# Designing a minibinder against a bacterial dehydrogenase

Target, a bacterial dehydrogenase: MGGVPTMVMTGGSSGFGAIAARRLARSGDTRLVLGSRRAAAVGESIPMDLTELDSVRAFAAAVRERLGGTPVDALVLNAGLVRPDASGRTAAGFETTFAVNHLAQYLLLRLLLFDLADGATVVLTTSGTHDPATGASLTTPRHADAALLAHPDRDPGLGTRPGKAGQHAYTASKLCAALTVRALAGRPDARARRLTALAYDPGQVFGTGLAQELSLPLRTAWSLFGTPVLGWPLRRFSRTLNTRADAGNALADLALGRVAPPSGRTYAALRRGRLTWTDPSELARRDDLAEALWRDSARLVGLPE

Starting binder: GEESPEERDERITELVEMYWNMLDALKIVYKAAMLFAKKLGKSEKVKKLIEKIYKAGKKFITYNFKKDYDRMFGG

Predicted starting complex, target first:
């Protein structure tokens, strides 16, 4: 009898990620290792601060020590954050959204790449907001230039609007997730080992309860514009809306291999609670951008290309 | 219990996404109103009024978002 499947996950301590983590932990005898700043409700938690690259290195080392040579059957890079602007910097001087959503995930992937089992699955959470074809109205990513995303004050194309810069930081970081999956899937060593590299778009996922914390003016505005109940002429929003349960369960199903990609597909989008295999944006399909991002990210995080 | 950093980031994400969705919905309503005004041949005064209302709505939502953001997450 072989051992239980071993899984390593970021972003499993809250939101739909916590739902995914619970499903992974309950899917018959899996071993789930979570990276988070505080202990998760399920699995084996190892402390990790995604704003600190040395913390990511320490996490990877702790994973290897704990697993003792046991290969990783799934790596789920789900952690992410949003900021209203692009003014935050990590201790290394990198813009916070890019550092957390991309550089930390990329570093962890690279550090554990050779600990992955043959046939292992790698899932990176992306967002349809990187692709205007999904109906998203956020600032379309203009590029995936790692140096400019790390140092947005050097990007002449961003202009001076802090909210637009925040949107770009987020949407570009999710473009980077799709490009990272493309770069990984294209590697000869990943192909030889039959790794499955996936980008997962959960759609828009809203928790219950936050609307209750809004001040009256914003709560009223949300009631008028932000829900399908009062926004029937504006129902574009319903095309991508998913519950936390559906988003978490779909992520877990991908990690467990219960939903396999069709040949040549790497991008899974959750629509009305069901996974659909589709194309990411035009930029996300460019091999030259995927290769440049992989190389330049390695330089930023101190890895060989 | 005490909110984890990950739970805080999830709540920030939800608030910011709600804000972005509200601005988007307002923009859709604005574009529809402007198209309707143009099809009916409404005066430049009417079109300018529609634009003023849209800009006022953006300011209202943005101001209140900043207040709620600072109250919940500003320290």
């Amino acid at each position: 009898m072989g051992g239980v499947p071993t899984m390593v996950m970021t972003g499993g301590s809250s939101g739909f990620g916590a739902i995914a983590a619970r499903r992974l932990a309950r899917s018959g005898d899996t071993r789930l290792v979570l990276g988070s700043r505080r202990a998760a409700a399920v699995g084996e938690s190892i402390p990790m601060d995604l704003t600190e690259l040395d913390s990511v290195r320490a996490f990877a080392a702790a994973v290897r020590e704990r697993l003792g040579g046991t290969p990783v059957d799934a790596l789920v890079l789900n952690a992410g954050l949003v900021r209203p602007d692009a003014s935050g910097r990590t201790a290394a001087g990198f813009e916070t959204t890019f550092a957390v959503n991309h550089l930390a995930q990329y570093l962890l992937l690279r550090l554990l790449l050779f600990d992955l089992a043959d046939g292992a699955t790698v899932v990176l959470t992306t967002s349809g907001t990187h692709d205007p074809a999904t109906g998203a109205s956020l600032t379309t990513p203009r590029h995936a230039d790692a140096a400019l995303l790390a140092h947005p004050d050097r990007d002449p194309g961003l202009g001076t609007r802090p909210g637009k810069a925040g949107q770009h930081a987020y949407t570009a970081s999710k473009l980077c997730a799709a490009l990272t999956v493309r770069a990984l899937a294209g590697r000869p060593d990943a192909r030889a080992r039959r790794l499955t590299a996936l980008a997962y778009d959960p759609g828009q996922v809203f928790g219950t309860g936050l609307a209750q914390e809004l001040s009256l003016p914003l709560r009223t505005a949300w009631s008028l514009f932000g829900t399908p109940v009062l926004g029937w002429p504006l129902r574009r929003f319903s095309r991508t809306l998913n519950t936390r349960a559906d988003a978490g369960n779909a992520l877990a199903d991908l990690a467990l291999g219960r939903v396999a990609p069709p040949s040549g597909r790497t991008y899974a989008a959750l629509r009305r609670g069901r996974l659909t295999w589709t194309d990411p944006s035009e930029l996300a399909r460019r091999d030259d951008l995927a290769e440049a991002l992989w190389r330049d990210s390695a330089r930023l995080v101190g890895l060989p290309e | 219990g005490e909110e984890s950093p990950e739970e805080r980031d999830e709540r920030i994400t939800e608030l910011v996404e709600m804000y972005w969705n509200m601005l988007d919905a307002l923009k859709i309503v604005y574009k529809a109103a402007m198209l309707f005004a143009k099809k009916l041949g409404k005066s430049e005064k009417v079109k300018k009024l529609i634009e003023k209302i849209y800009k006022a709505g953006k300011k209202f939502i943005t101001y209140n978002f900043k207040k709620d953001y600072d109250r919940m997450f500003g320290g």

All structures and effects on binding described here are computed, not measured.

## Variant 1

Problem: The starting binder is the first reference. Its Trp20 (helix 1) touches target Val82, Leu138, Gly166, Gln167 and Tyr170, while its Met22 (helix 1) and Asn64 (helix 2) meet target Leu218. What do Trp20Phe, Met22Ile and Asn64Leu do together?

Solution: They are predicted to destabilize the complex and are discarded. Phe20 loses target Gly166 and Tyr170, and Ile22 loses target Leu218 and Ala221. Reduced packing at either position may be responsible.

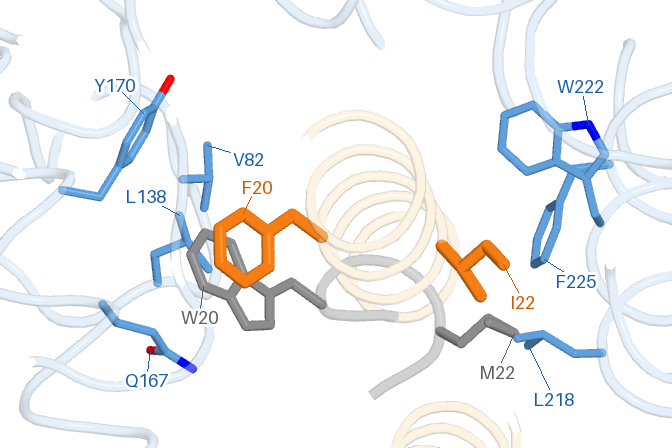
Trp20Phe and Met22Ile (old side chains gray, new orange) near target Val82, Tyr170 and Trp222 (blue). Only one of the repeated predictions is pictured each time, with dashes for its possible hydrogen bonds; some don't hold up in repeat predictions, and the text doesn't count them.

## Variant 2

Problem: In helix 1, Glu10 forms a salt bridge with target Arg244, and Ile28 touches target Leu234. How do Glu10Arg and Ile28Leu fare?

Solution: Predicted binding is about unchanged, so the reference stays. Arg10 faces a like charge and Leu28 only grazes the target, suggesting that neither original contact is essential.

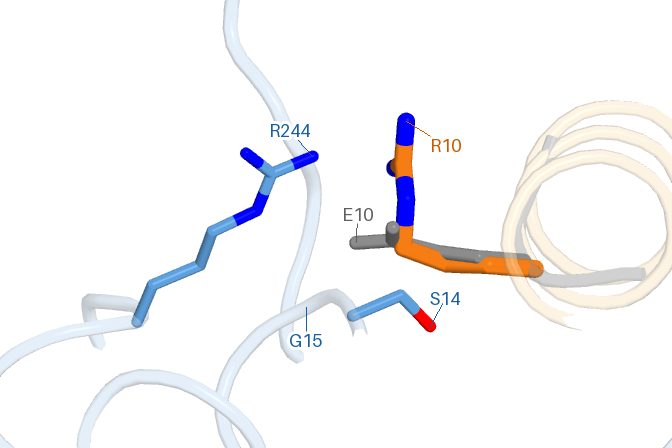
Glu10Arg beside target Ser14, Gly15 and Arg244.

## Variant 3

Problem: Tyr69 in helix 2 rests against target Pro84. Does Tyr69Phe matter?

Solution: By the model, binding is about equally likely, and Tyr69 stays. Phe69 meets the same proline, so the hydroxyl seems dispensable.

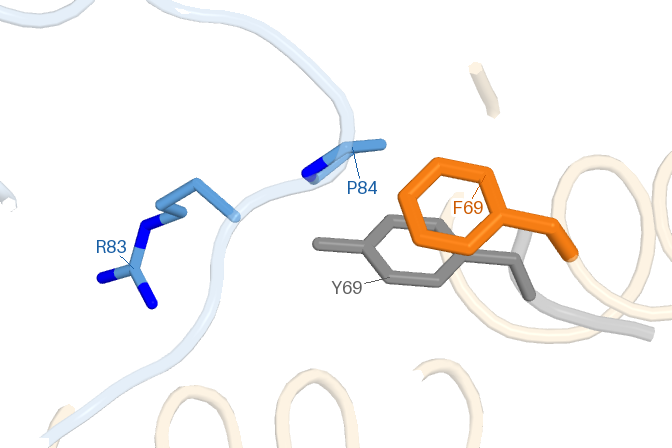
Tyr69Phe with target Arg83 and Pro84.

## Variant 4

Problem: Binder loop residue Glu2 grazes target Arg38, and Ala25 in helix 1 meets target Phe225. What follows from Glu2Lys and Ala25Leu?

Solution: Predicted stability holds level, and neither is kept. Leu25 adds target Phe237, but binder Ile28 loses target Leu234, perhaps an even trade.

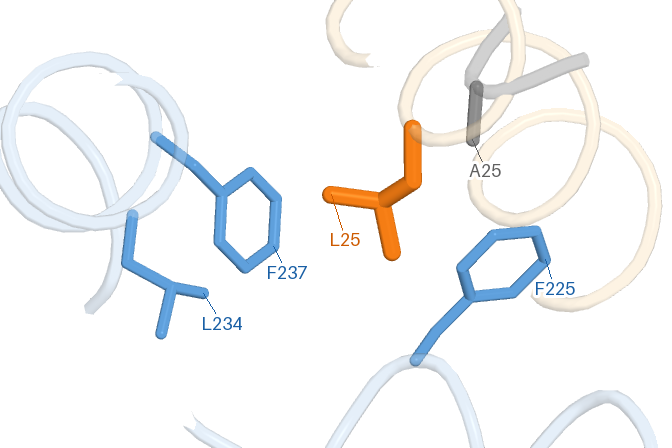
Ala25Leu among target Phe225, Leu234 and Phe237.

## Variant 5

Problem: Binder Glu3 (loop), Leu15 and Val29 (helix 1) lightly brush target Arg38, Leu210 and Phe225, respectively. What about Glu3Tyr, Leu15Met and Val29Ala?

Solution: Little change in binding is predicted, and the reference stands. Tyr3 hydrogen-bonds to target Glu213, Met15 meets target Leu210 and Leu214, and Ala29 loses touch. Extra contacts need not bring a gain.

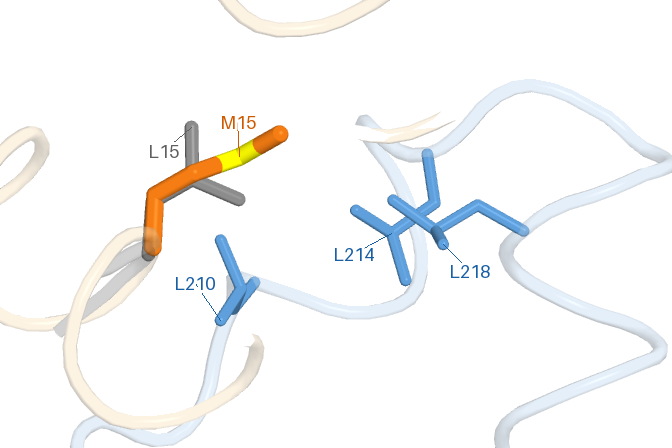
Leu15Met near target Leu210, Leu214 and Leu218.

## Variant 6

Problem: Along helix 1, Glu14 hydrogen-bonds to the target's Gly207 backbone, Val16 touches target Val82 and Pro84, and Met18 contacts target Leu210, Ala211 and Trp222. How do Glu14Trp, Val16Ile and Met18Val fare?

Solution: The trio is predicted to diminish binding and is dropped. Ile16 adds target Arg83, but Trp14 loses the hydrogen bond and the shorter Val18 reaches only target Trp222. Either loss could matter.

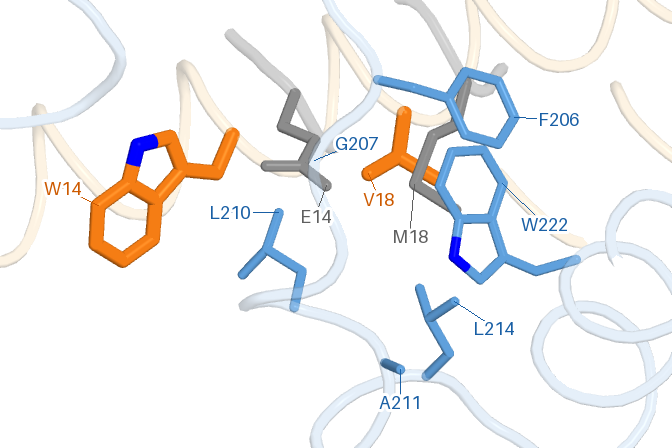
Glu14Trp and Met18Val with target Gly207, Leu210 and Trp222.

## Variant 7

Problem: Binder Asn64 lies against target Pro217 and Leu218, while Gly74, in a binder loop, has no lasting partner. What do Asn64Tyr and Gly74Leu change?

Solution: Modelled stability is similar, so neither is adopted. Tyr64 keeps the same partners and Leu74 finds none, so the added bulk apparently goes unused.

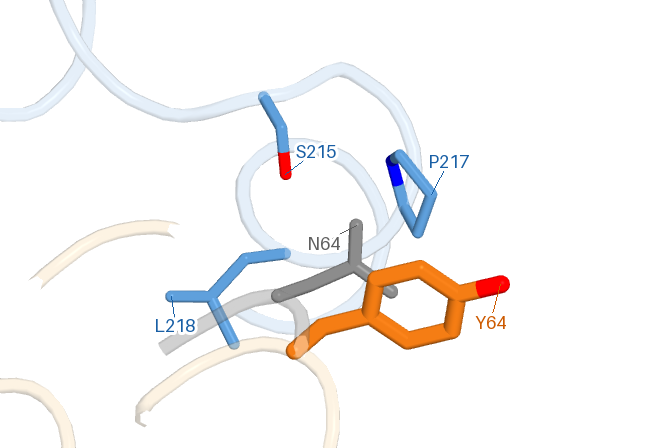
Asn64Tyr beside target Pro217 and Leu218.

## Variant 8

Problem: Binder Ser4 (loop) touches target Arg38, Met18 reaches target Trp222, and Tyr69 covers target Pro84. What results from Ser4Gly, Met18Ile and Tyr69Gly?

Solution: This variant is less likely to bind, by the model, and is set aside. All three contacts vanish, and glycine may also loosen helix 2. No single cause is isolated.

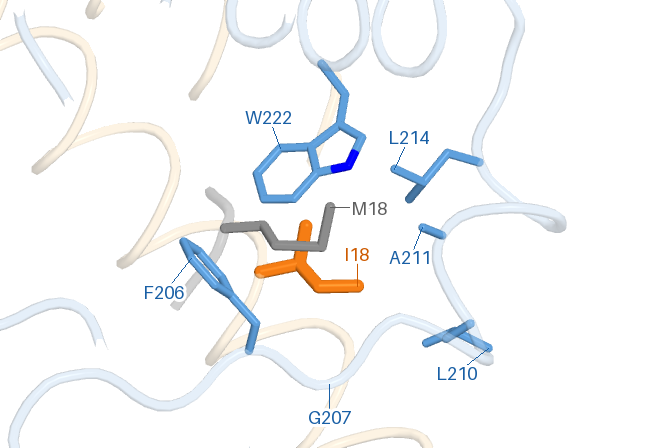
Met18Ile near target Leu210, Ala211 and Trp222.

## Variant 9

Problem: Ile12 in helix 1 touches target Arg83, whereas Glu51 and Asp70 in helix 2 make no persistent target contact. How do Ile12Glu, Glu51Asp and Asp70Lys compare?

Solution: Predicted binding hardly moves, and the reference remains. Glu12 gains a salt bridge with target Arg83, possibly offset by the cost of shedding water.

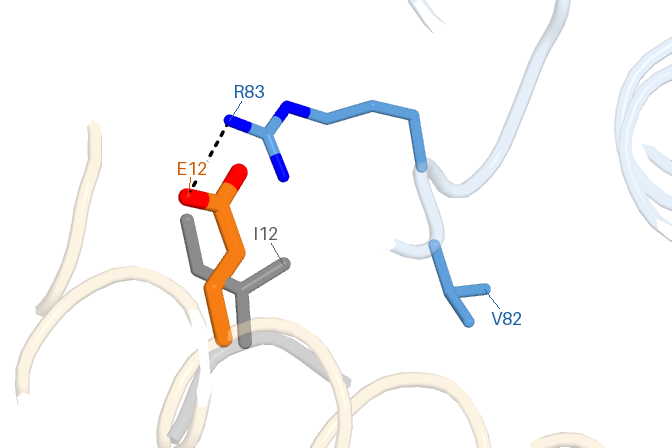
Ile12Glu with target Val82 and Arg83.

## Variant 10

Problem: Asp68 in helix 2 hydrogen-bonds to target Ser215 and touches target Leu218. What does Asp68Glu do?

Solution: It is predicted to stabilize the complex, giving a new reference. Glu68 keeps those contacts and adds target Leu214, probably through its extra methylene. Elsewhere, binder Glu10 and Glu14 gain salt bridges with target Arg38 and Arg244, respectively.

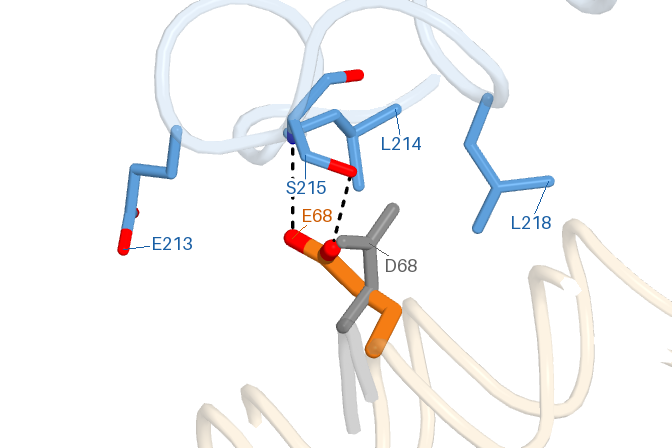
Asp68Glu alongside target Leu214, Ser215 and Leu218.

## Variant 11

Problem: Phe36 in helix 1 leans on target Trp232 and Phe237. Does Phe36Tyr make a difference?

Solution: The model finds binding about as likely, and Phe36 stays. Tyr36 retains only target Phe237, suggesting that the tryptophan contact contributes little.

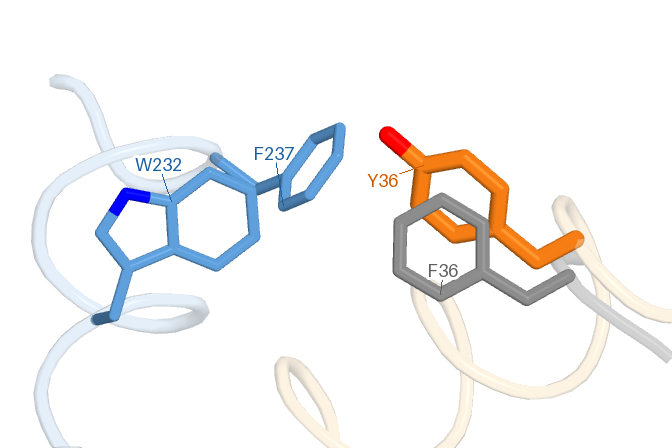
Phe36Tyr near target Trp232 and Phe237.

## Variant 12

Problem: In helix 1, Glu17 touches target Val82, Trp20 reaches target Tyr170, and Val29 now meets target Leu230 and Leu234. What comes of Glu17Met, Trp20Tyr and Val29Leu?

Solution: Together they are predicted to boost binding, and all enter the reference. Met17 picks up target Tyr170 as Tyr20 releases it, and Leu29 adds target Phe225 and Pro233. Broader hydrophobic packing is a plausible shared reason.

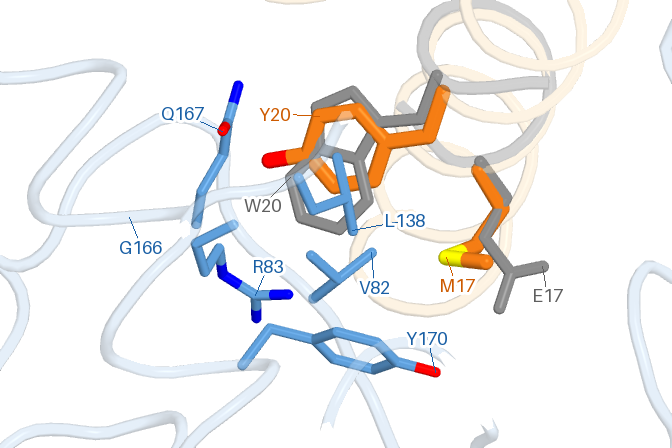
Trp20Tyr and Glu17Met with target Val82, Leu138 and Tyr170.

## Variant 13

Problem: Binder Val16 sits against target Val82, Arg83 and Pro84. What is the effect of Val16Ala?

Solution: The complex is predicted to be destabilized, so Val16 stays. Ala16 reaches only target Val82, and is probably too small to cover this loop.

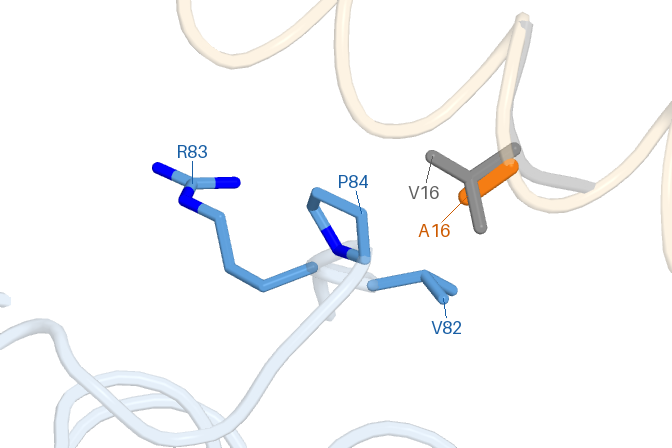
Val16Ala beside target Val82, Arg83 and Pro84.

## Variant 14

Problem: Binder Glu14 hydrogen-bonds to target Thr208 and Gly209 and pairs with target Arg244. Leu15 touches target Leu210, and Ile28 meets target Leu234, Phe237 and Ser238. How do Glu14Asp, Leu15Phe and Ile28Pro fare?

Solution: Predicted stability is much the same, and none is kept. Asp14 loses the salt bridge but holds the hydrogen bonds, Phe15 adds target Leu214, and Pro28 retains its partners. Preserved contacts may explain this, although proline usually strains helices.

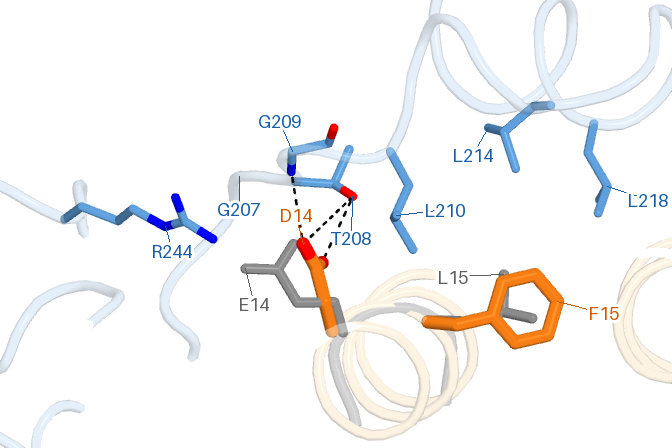
Glu14Asp and Leu15Phe near target Thr208, Leu210 and Arg244.

## Variant 15

Problem: Thr13 in helix 1 hydrogen-bonds to the target's Val82 backbone, and Ile28 adjoins target Leu234 and Phe237. What do Thr13Asn and Ile28Trp do?

Solution: By the model, this variant is more likely to bind, and it becomes the reference. Asn13 keeps the backbone bond and adds a hydrogen bond to target Arg83, while the larger Trp28 extends to target Pro233. Either or both may help.

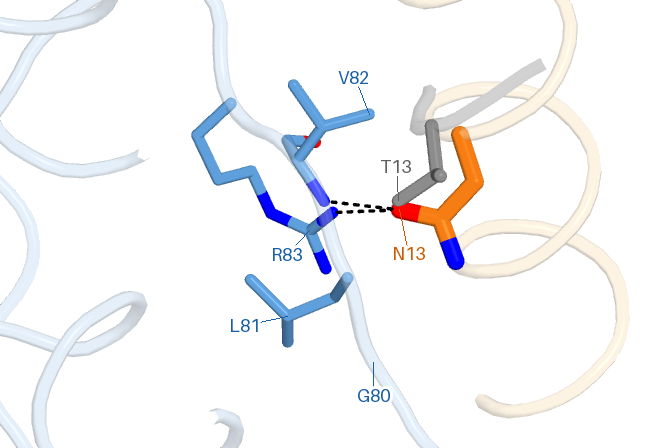
Thr13Asn with target Leu81, Val82 and Arg83.

## Variant 16

Problem: Binder Leu29 contacts target Phe225, Leu230 and Leu234. What happens with Leu29Val?

Solution: The reversal is predicted to diminish binding, so Leu29 stays. Val29 loses target Leu234, and binder Glu14 loses hydrogen bonds. Leucine's reach seems useful here, although alanine was tolerated in variant 5, when this position was scarcely engaged.

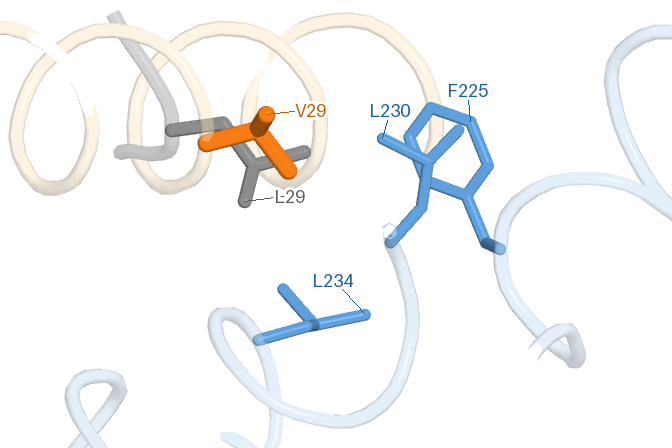
Leu29Val among target Phe225, Leu230 and Leu234.

## Variant 17

Problem: In helix 1, Arg11 pairs with target Glu213, Asn13 hydrogen-bonds to target Val82 and Arg83, and Asp24 bonds to the target's Ser137 backbone. What follows from Arg11Val, Asn13Leu and Asp24His?

Solution: They are predicted to destabilize the complex greatly and are rejected. Leu13 touches target Val82 and Tyr170, and His24 meets target Ser137 and Phe237, but all those polar bonds disappear. Their combined loss probably outweighs the new packing.

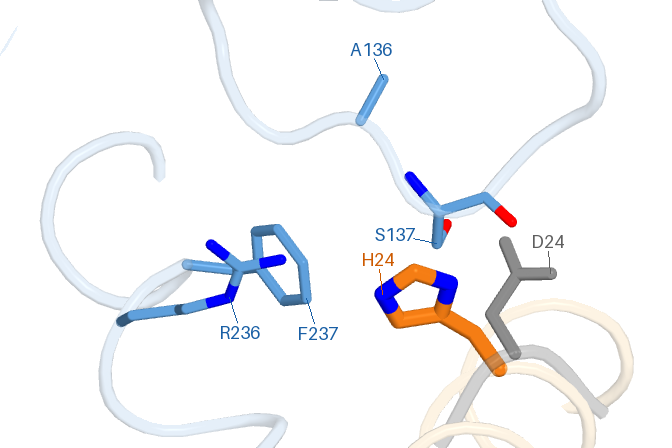
Asp24His near target Ser137 and Phe237, with the old binder overlaid on the new pose.

## What the target wants

The best design is variant 15: GEESPEERDERINELVMMYYNMLDALKWLYKAAMLFAKKLGKSEKVKKLIEKIYKAGKKFITYNFKKEYDRMFGG

It carries Thr13Asn, Glu17Met, Trp20Tyr, Ile28Trp, Val29Leu and Asp68Glu. Its interface is confidently predicted, and by the model it is far more likely to bind than the start.

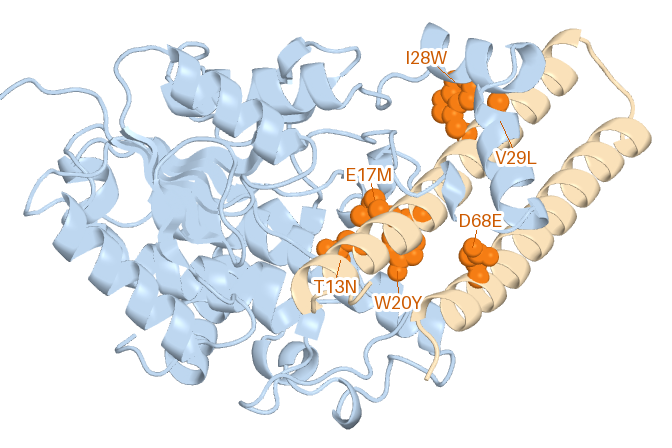
The final complex, with the target pale blue, the binder pale orange and substituted side chains as orange spheres.

The predictions favor a first helix that combines hydrophobic packing with polar anchors. Binder Val16, Met17 and Tyr20 cover the region around target Val82. Long, flexible methionines at binder positions 18 and 22 reach target Trp222, and bulky Trp28 and Leu29 cover the patch around target Leu234.

The favored polar contacts join binder Arg11 to target Glu213, and binder Asn13, Glu14 and Asp24 to target loop backbones. On helix 2, Glu68 bonds to target Ser215.

Single substitutions support Val16, Leu29 and Glu68, while the other preferences are inferred from grouped changes. The predictions argue against shrinking binder positions 16 or 29, placing β-branched residues at 18 or 22, and removing several polar anchors at once.